The binder covered a broad, loop-rich surface of 4,5-dihydroxyphthalate decarboxylase, an enzyme from Alphaproteobacteria. Aromatic side chains and prolines lay along one stretch of that surface, while a polar rim carried both acidic and basic residues. Nothing here was measured at the bench: all of the structures and outcomes came from computational prediction.

The target sequence: MTQESNLNLINIYGSDYNYFSEVSGINKDFKLTYNPIGALESFKPVLQNKIFQVNEFSLANYTLMCDRKVDSMMAIPVFLNRAFRHGSLYVNKESDLVHPRDLKNKTVGAKEYTQTAGVWWRGTMIDEYDLHWTEIKWVVSSEQRFDPPAEAAVEMVEGDLEQLVIEGKIDAFLAPTTEDSKKKSSDQKLRPLFPNTEEIERDYFSRTGIYPLNHAMVIHKQCLSDYPTLPKVLFDAFSSSKKEFYNQNGIYSPWGEKIEYDPIQFGLTNKNTKVIETLLRYLFEQKFISKIPNLESLFVEGSKDFID

The starting design, a 72-residue minibinder with three helices: PMSLAELEAFLRFLQRNGRNAAAAVRIIQRVLRRNEANRDGGDFDNVLSDAEVRRLYRLLERFQRRADDDFD

The predicted pose of the binder on its target:
């Protein structure tokens, strides 16, 4: 009661990450509450440039907002989502498309052009397969939170992207999953572009060391000003919660092998810096930002010294 | 190859970690496809029960609801 009334109340909003189950609680001068409301709900006040304390946010969207002179937040090097994107392009099961270069002059759909996964997919296709995003006819099915670059010549399409590919009205679409995947294998009408996504992901990772980062923790500058020690407290709380989860459950690779290393290490490590710099280059090359920012300028001062 | 027990531990790890829901869907689908092939080919020592198959479809549905968060 008395001790609790002297604590600074900090609300953190993000997705339901099970390894953060031990973040909530008293930690130094703070009472931390992790609210697992989902990424898109956590993104809303950030995208609207409203007051918040600490939220999960898209690293790509954050960088784009900084380029657009939104100066209300800083990132903390707690990284809240990683995924390979090689398997995110779906084609009609009967399609003869089997390689990214087959997508030249084909029509590819996305919900929103600026989604972080799309930035990673397009950049990876250039780096790995020499397929440039201007060689693709882009269509989108939703209102765009950020205008696509004019060079992409993006057009709006009505209807469900998955159904449009099934019907042969467009050639492919980017998505995390499909409703089609819930069907028995013999009933499925879609497939990933690549016939063996796991082998391609393993080869990509073994050569590049890149496990793509999508989201990071962001802190509003008012909250940072009020609580200058909070970023370190948060970093340590999240790191400790993750390590406790590992201690109880083991650690698994992205492909299901039990491993002895942390595949999602936090902090501005050499490996994470390479991944983030790759994303920044992709944003620049795809015309989302006007210049590549200094990576450290995106993160809270002093946070380069945080160790996970 | 991954046993069913190992798969369930890994899926609980992914579900509890909340990372890469799309990878979870792909892995569940691979297991379901392998089960279909084993059943069709008469390898009944390596087939899943109907209850286990239903559980995997429920897990698919749960991971799909989270996968949109991954894409942003």
């Amino acid at each position: 009661m008395t001790q609790e009334s002297n604590l600074n109340l900090i609300n953190i909003y993000g997705s339901d990450y099970n390894y953060f189950s031990e973040v909530s609680g008293i930690n130094k001068d703070f009472k931390l509450t992790y609210n697992p409301i989902g990424a898109l709900e956590s993104f809303k006040p950030v995208l609207q440039n409203k007051i918040f304390q600490v939220n999960e946010f898209s690293l790509a969207n954050y960088t784009l907002m900084c380029d657009r002179k939104v100066d209300s937040m800083m990132a903390i090097p707690v990284f809240l989502n990683r995924a390979f994107r090689h398997g995110s392009l779906y084609v009609n099961k009967e399609s003869d498309l089997v390689h990214p270069r087959d997508l030249k002059n084909k029509t590819v759909g996305a919900k929103e052009y600026t989604q972080t996964a799309g930035v990673w997919w397009r950049g990876t296709m250039i780096d790995e397969y020499d397929l440039h995003w201007t060689e693709i006819k882009w269509v989108v099915s939703s209102e765009q939170r950020f205008d696509p670059p004019a060079e992409a010549a993006v057009e709006m399409v009505e209807g469900d992207l998955e159904q449009l590919v099934i019907e042969g009205k467009i050639d492919a679409f980017l998505a995390p999953t499909t409703e089609d995947s819930k069907k028995k294998s013999s009933d499925q009408k879609l497939r990933p572009l690549f016939p063996n996504t796991e082998e391609i992901e393993r080869d990509y990772f073994s050569r590049t060391g890149i496990y793509p980062l999508n989201h990071a923790m962001v802190i509003h500058k008012q909250c940072l000003s009020d609580y200058p020690t909070l970023p370190k407290v948060l970093f340590d709380a999240f790191s400790s919660s993750k390590k406790e989860f590992y201690n109880q459950n083991g650690i698994y690779s992205p492909w299901g092998e039990k491993i002895e290393y942390d595949p999602i290490q936090f902090g501005l490590t050499n490996k994470n810096t390479k991944v983030i710099e790759t994303l920044l280059r992709y944003l620049f090359e795809q015309k989302f930002i006007s210049k590549i920012p200094n990576l450290e300028s995106l993160f809270v001062e002093g946070s380069k010294d945080f160790i996970d | 190859p991954m046993s069913l027990a190992e798969l369930e531990a890994f899926l609980r790890f992914l579900q509890r970690n909340g990372r890469n829901a799309a990878a979870a869907v792909r892995i569940i689908q691979r297991v379901l496809r392998r089960n279909e092939a084993n059943r069709d080919g008469g390898d009944f020592d390596n087939v899943l029960s109907d209850a286990e198959v239903r559980r995997l479809y429920r897990l698919l549905e749960r991971f799909q609801r989270r996968a949109d968060d991954d894409f942003d």

At the outset, the binder's first helix laid F10 and F13 against the target around Y252. Its second helix ran along the polar rim, and its third ended with F71 nestled among target residues that included R85, L174 and P176. Each mutant was made from the best design so far, the baseline, and compared with it.

The first mutant, R19H, was predicted to boost binding. In the loop after the binder's first helix, the arginine had hydrogen-bonded to the backbone of target Y252 and rested against I264. Histidine gave up that bond, kept I264, and added packing against the target's Y19, R82 and Y211. A compact ring probably suited this partly aromatic niche better than a long cation did, especially with a target arginine nearby. H19 became part of the baseline.

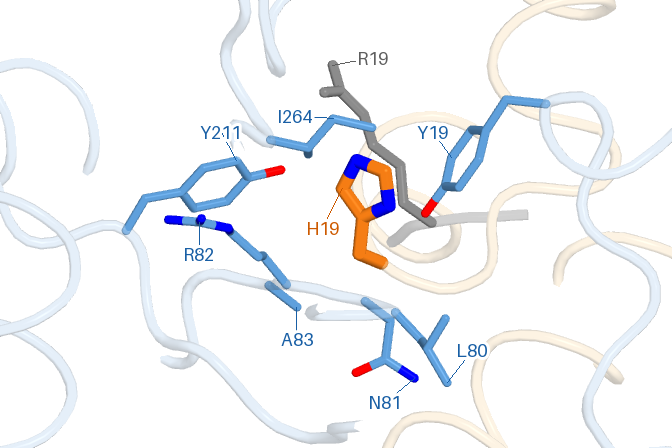
R19H near target Y19, R82, Y211 and I264, with the old side chain in gray, the new one in orange and target residues in blue. Each close-up shows one of several predicted models, with close polar atoms joined by dashes; some don't hold up in repeat predictions, and the text doesn't count them.

R16G, in the first helix, left predicted affinity about the same. The arginine had packed against target N18 and hydrogen-bonded to it through its own main chain. Glycine retained the backbone-to-backbone bond with N18, and binder N20 picked up a similar one with target R82. The long side chain therefore seemed dispensable, but the baseline stayed as it was.

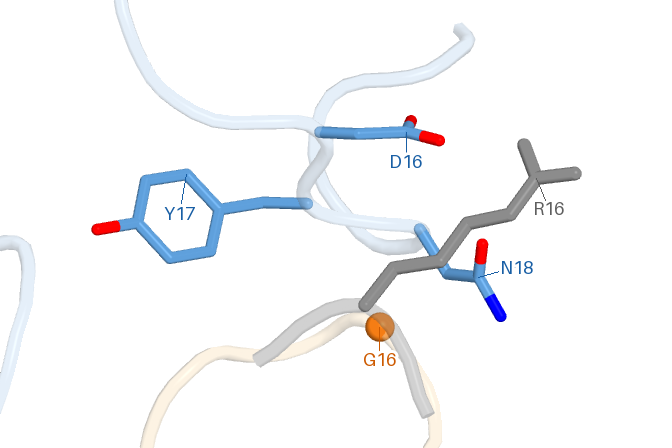
R16G beside target D16, Y17 and N18.

With R26Y, predicted binding was weaker. Binder R26, on the second helix, had formed a salt bridge with target E201, whereas the tyrosine only grazed E198. A neutral, rigid ring was apparently a poor replacement for a flexible positive side chain over this acidic patch, and the arginine was kept.

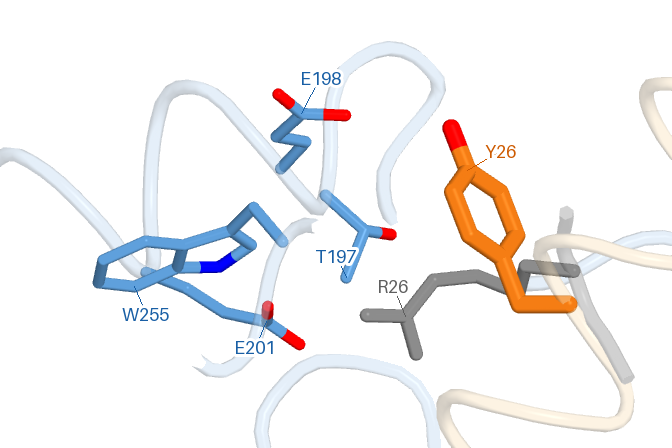
R26Y with target T197, E198, E201 and W255.

E36A, farther along the same helix, was disfavored by the calculation. The glutamate had leaned on target K184 and hydrogen-bonded to the backbone of S185. Alanine made no lasting contact, and losses appeared elsewhere too, including the salt bridge from binder R30 to target E198. E36 may have helped hold this end of the helix in position.

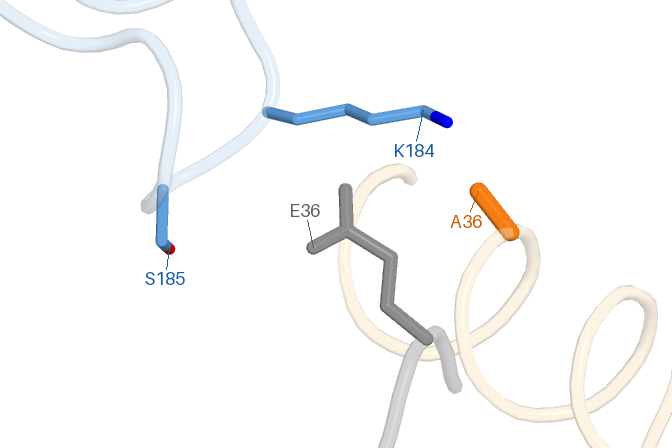
E36A next to target K184 and S185.

Predicted affinity decreased with H19E. The glutamate still packed against target Y19 and I264, and it formed hydrogen bonds with Y19 and the backbone of N81 and R82. However, it lacked the histidine's packing on R82 and Y211, and binder D70 lost its backbone bond to target R85. Since arginine had also trailed histidine here, the fit of the ring seemed to matter more than extra hydrogen bonds or a charge of either sign.

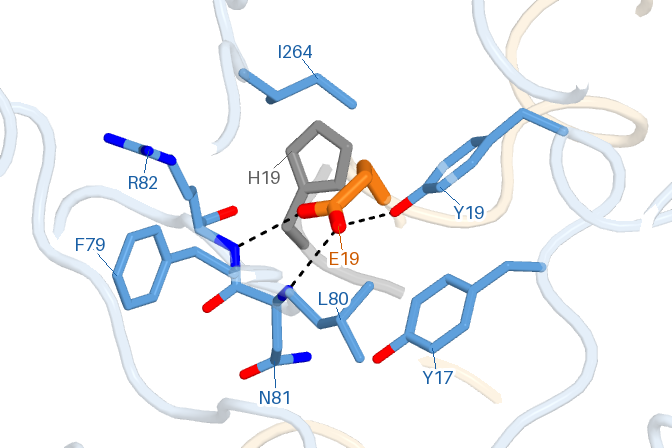
H19E among target Y19, N81, R82 and I264.

E36Q was inferior to the baseline by the score. Although glutamine is nearly the same shape as glutamate, it held on to neither K184 nor S185 of the target, and binder F10 also slipped away from target Y252 and G256. Together with the alanine result, this suggested that position 36 needed its negative charge, plausibly because of the neighboring target lysine.

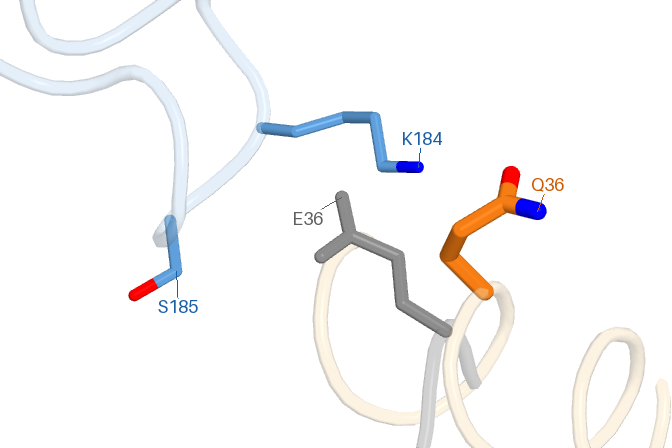
E36Q alongside target K184 and S185.

A23L, on the second helix, was predicted to diminish binding. Alanine had only brushed target P254, while leucine packed against it, and no other contacts changed. The contacts did not explain the outcome, and the alanine stayed.

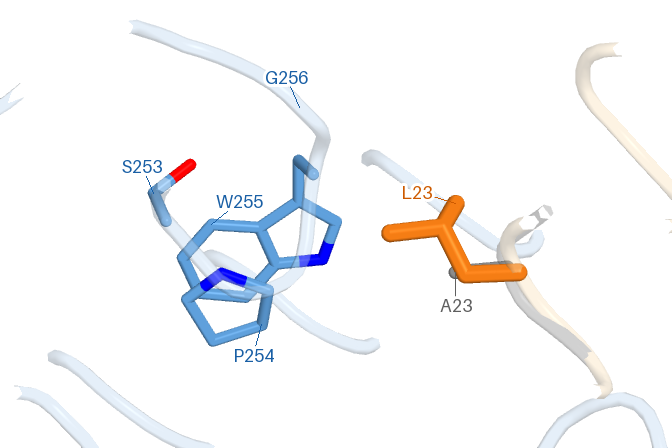
A23L facing target S253, P254, W255 and G256.

The next mutant combined F13M, N20H and D70T, and was neither favored nor disfavored by the calculation. Methionine kept the phenylalanine's contact with target F245 and also reached N249 and Y252. In the binder's loop, position 20 exchanged a hydrogen bond to target Y211 for one to the backbone of Y252. On the third helix, threonine still packed on target N81, added A83, and bonded to R85 through its side chain where aspartate had used its backbone. Meanwhile, binder V25 and Q29 lost contacts with target T177 and S181. Gains and losses may have canceled, and none of these substitutions was carried forward.

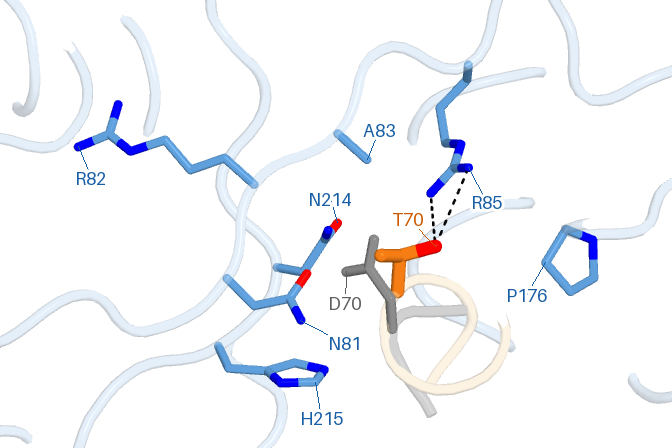
D70T with target N81, A83 and R85.

N17S, D68E and D69E together made predicted binding stronger. At the end of the binder's first helix, asparagine had packed on target Y19, and the smaller serine settled against F245 instead. On the third helix, both glutamates preserved the negative charge while adding a methylene of reach. E68 packed on target P176, which the aspartate had scarcely touched, and E69 added a hydrogen bond to the backbone of target A39. Binder F10 also gained contact with target W255. The credit could not be divided among the substitutions, and all three entered the baseline.

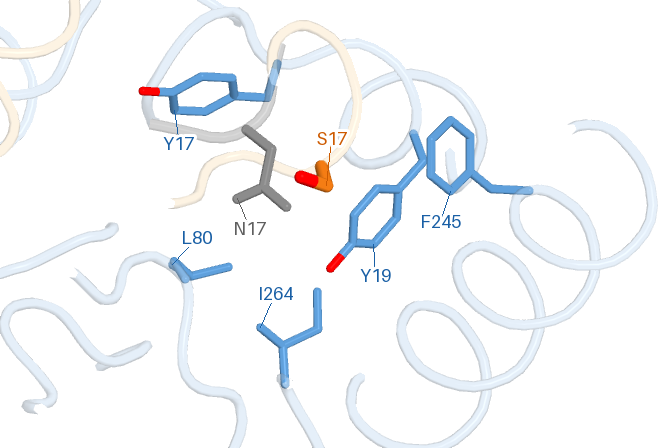
N17S near target Y19, F245 and I264.

Pairing R16G with D72Q increased predicted affinity. Glycine shed the arginine's packing on target N18 and F245 but made backbone-to-backbone bonds with N18 and Y19, and binder S17 gained a backbone bond to target Y19 as well. At the binder's C-terminus, aspartate had formed a salt bridge with target R145 but also sat close to the like charge of E112. Glutamine removed that side-chain repulsion, hydrogen-bonded to R145, kept the bonds to T116, and packed on L40 in addition to F43. The earlier neutral result for R16G hinted that D72Q mattered more, but the baseline had changed since then. Both were retained.

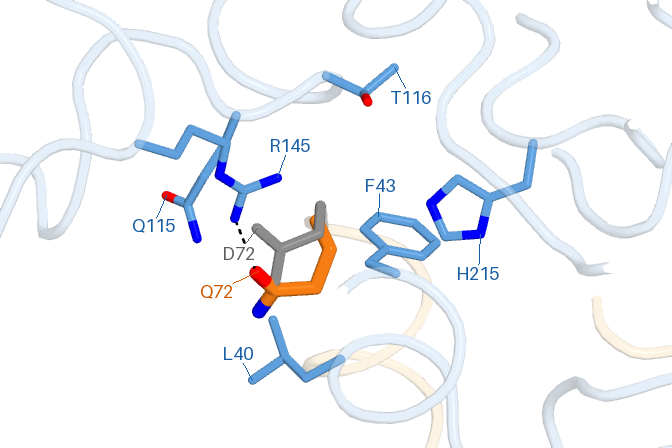
D72Q among target L40, F43, T116 and R145.

The double mutant R26K, E61D was about level with the baseline by the score. Lysine gave up the salt bridge to target E201 but stayed on T197, packed against G87 and P192, and hydrogen-bonded to Y90 and the backbone of G87. On the third helix, D61 formed a salt bridge with target K182, which the glutamate had only skimmed. One ion pair may simply have replaced another, so this did not show that lysine alone could stand in for arginine. The baseline was unchanged.

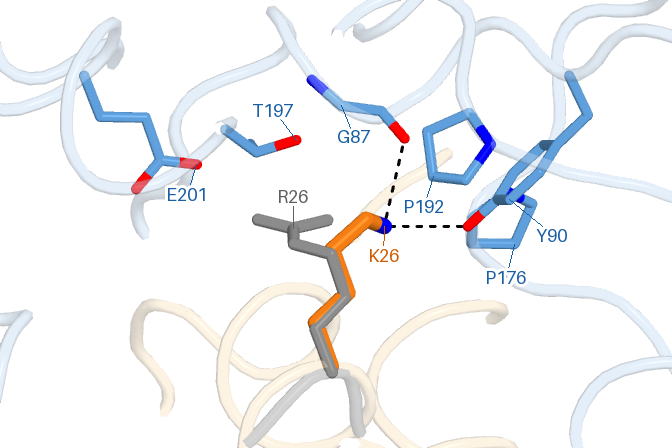
R26K with target G87, Y90, P192, T197 and E201.

For G18N combined with R66E, predicted binding was weaker. The glycine in the binder's loop had touched the target only lightly, while asparagine packed on Y17 and N81 and made a backbone bond with R82. On the third helix, R66 had hydrogen-bonded to the backbone of target D16 and packed on Y17, and glutamate maintained neither contact. Binder G16 also lost its bond to target Y19. Placing a negative charge near D16 could have been the cost, but so could removing a flexible glycine from the loop. Neither substitution was kept.

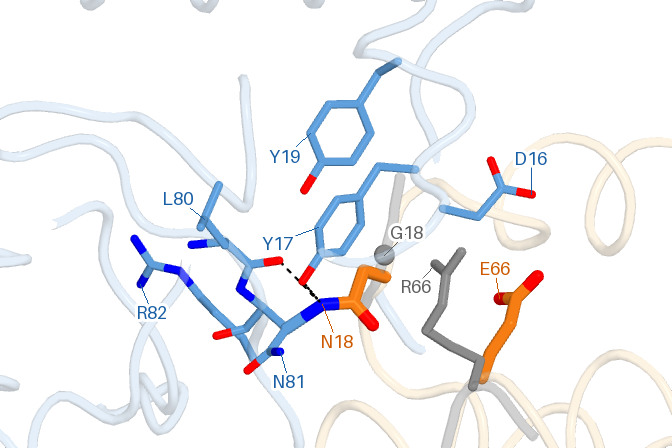
G18N and R66E around target D16, Y17, N81 and R82.

A mutant carrying Q15R, A23Y and D70Q was favored by the calculation. Position 15 had no persistent target contact before or after. Tyrosine at position 23, where alanine had made none, packed against target W255 and E198 and hydrogen-bonded to the latter. Unlike the earlier leucine, it offered a ring and a hydroxyl to a mixed aromatic and acidic surface. Q70 lost the aspartate's hydrogen bond to target N81 but kept the packing there, and its backbone bonded to N214 as well as R85. The tyrosine was a plausible contributor, though never tested alone, and all three substitutions joined the baseline.

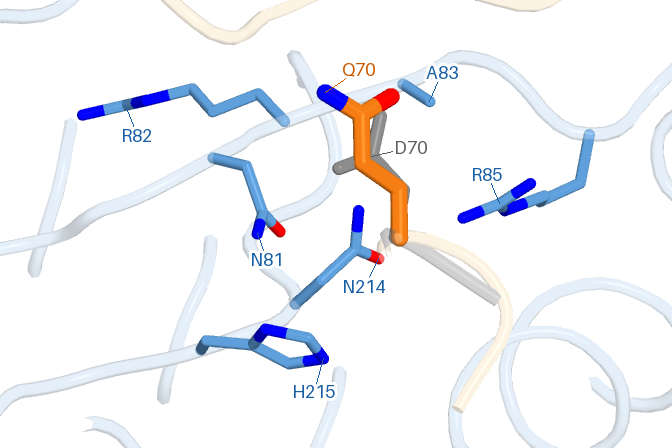
D70Q beside target N81, R85 and N214.

S17E was predicted to diminish binding sharply. The serine had packed on target F245 and bonded through its backbone to Y19, whereas glutamate did little more than graze N18. The damage extended along the binder's first helix, as F10 lost target P254 and W255, and M2 lost G256. A longer, charged side chain probably could not fit this aromatic corner without displacing the helix, so serine remained.

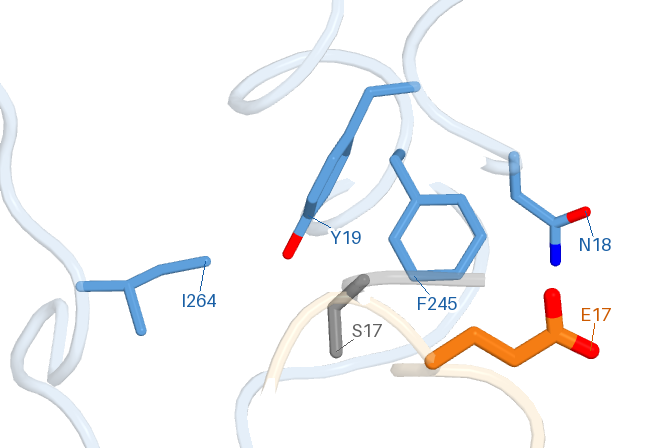
S17E near target N18, Y19, F245 and I264.

The best design overall thus carried Q15R, R16G, N17S, R19H, A23Y, D68E, D69E, D70Q and D72Q. Its predicted binding was far stronger than that of the starting design, and its interface was modelled with confidence.

The final sequence: PMSLAELEAFLRFLRGSGHNAAYAVRIIQRVLRRNEANRDGGDFDNVLSDAEVRRLYRLLERFQRRAEEQFQ

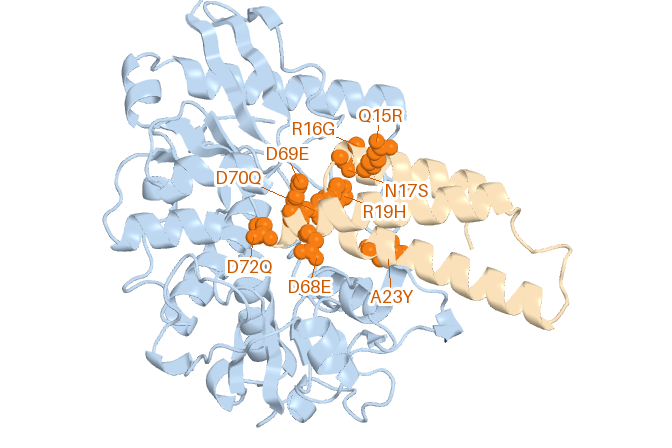
The whole final complex, with the target in pale blue, the binder in pale orange and the side chains that differ from the start as orange spheres.

Taken together, the predictions favored a binder with aromatic anchors at both ends: F10 and F13 on the target's stretch from F245 to G256, and F71 among R85, L174 and P176. F10 and F71 were never varied, so their importance was inferred from contacts. Around the binder's first loop, the calculation preferred a small, neutral residue at position 17 and histidine at 19, with glycine at 16 sufficient for backbone pairing. Along the polar rim, it favored R26 facing target E201 and E36 beside target K184. Tyrosine at 23, glutamates at 68 and 69, and glutamines at 70 and 72 were favored only as parts of combined mutants. The choices to avoid, by these predictions, were glutamate at 19 and above all at 17, leucine at 23, tyrosine at 26, a neutral residue at 36, and asparagine at 18 together with glutamate at 66.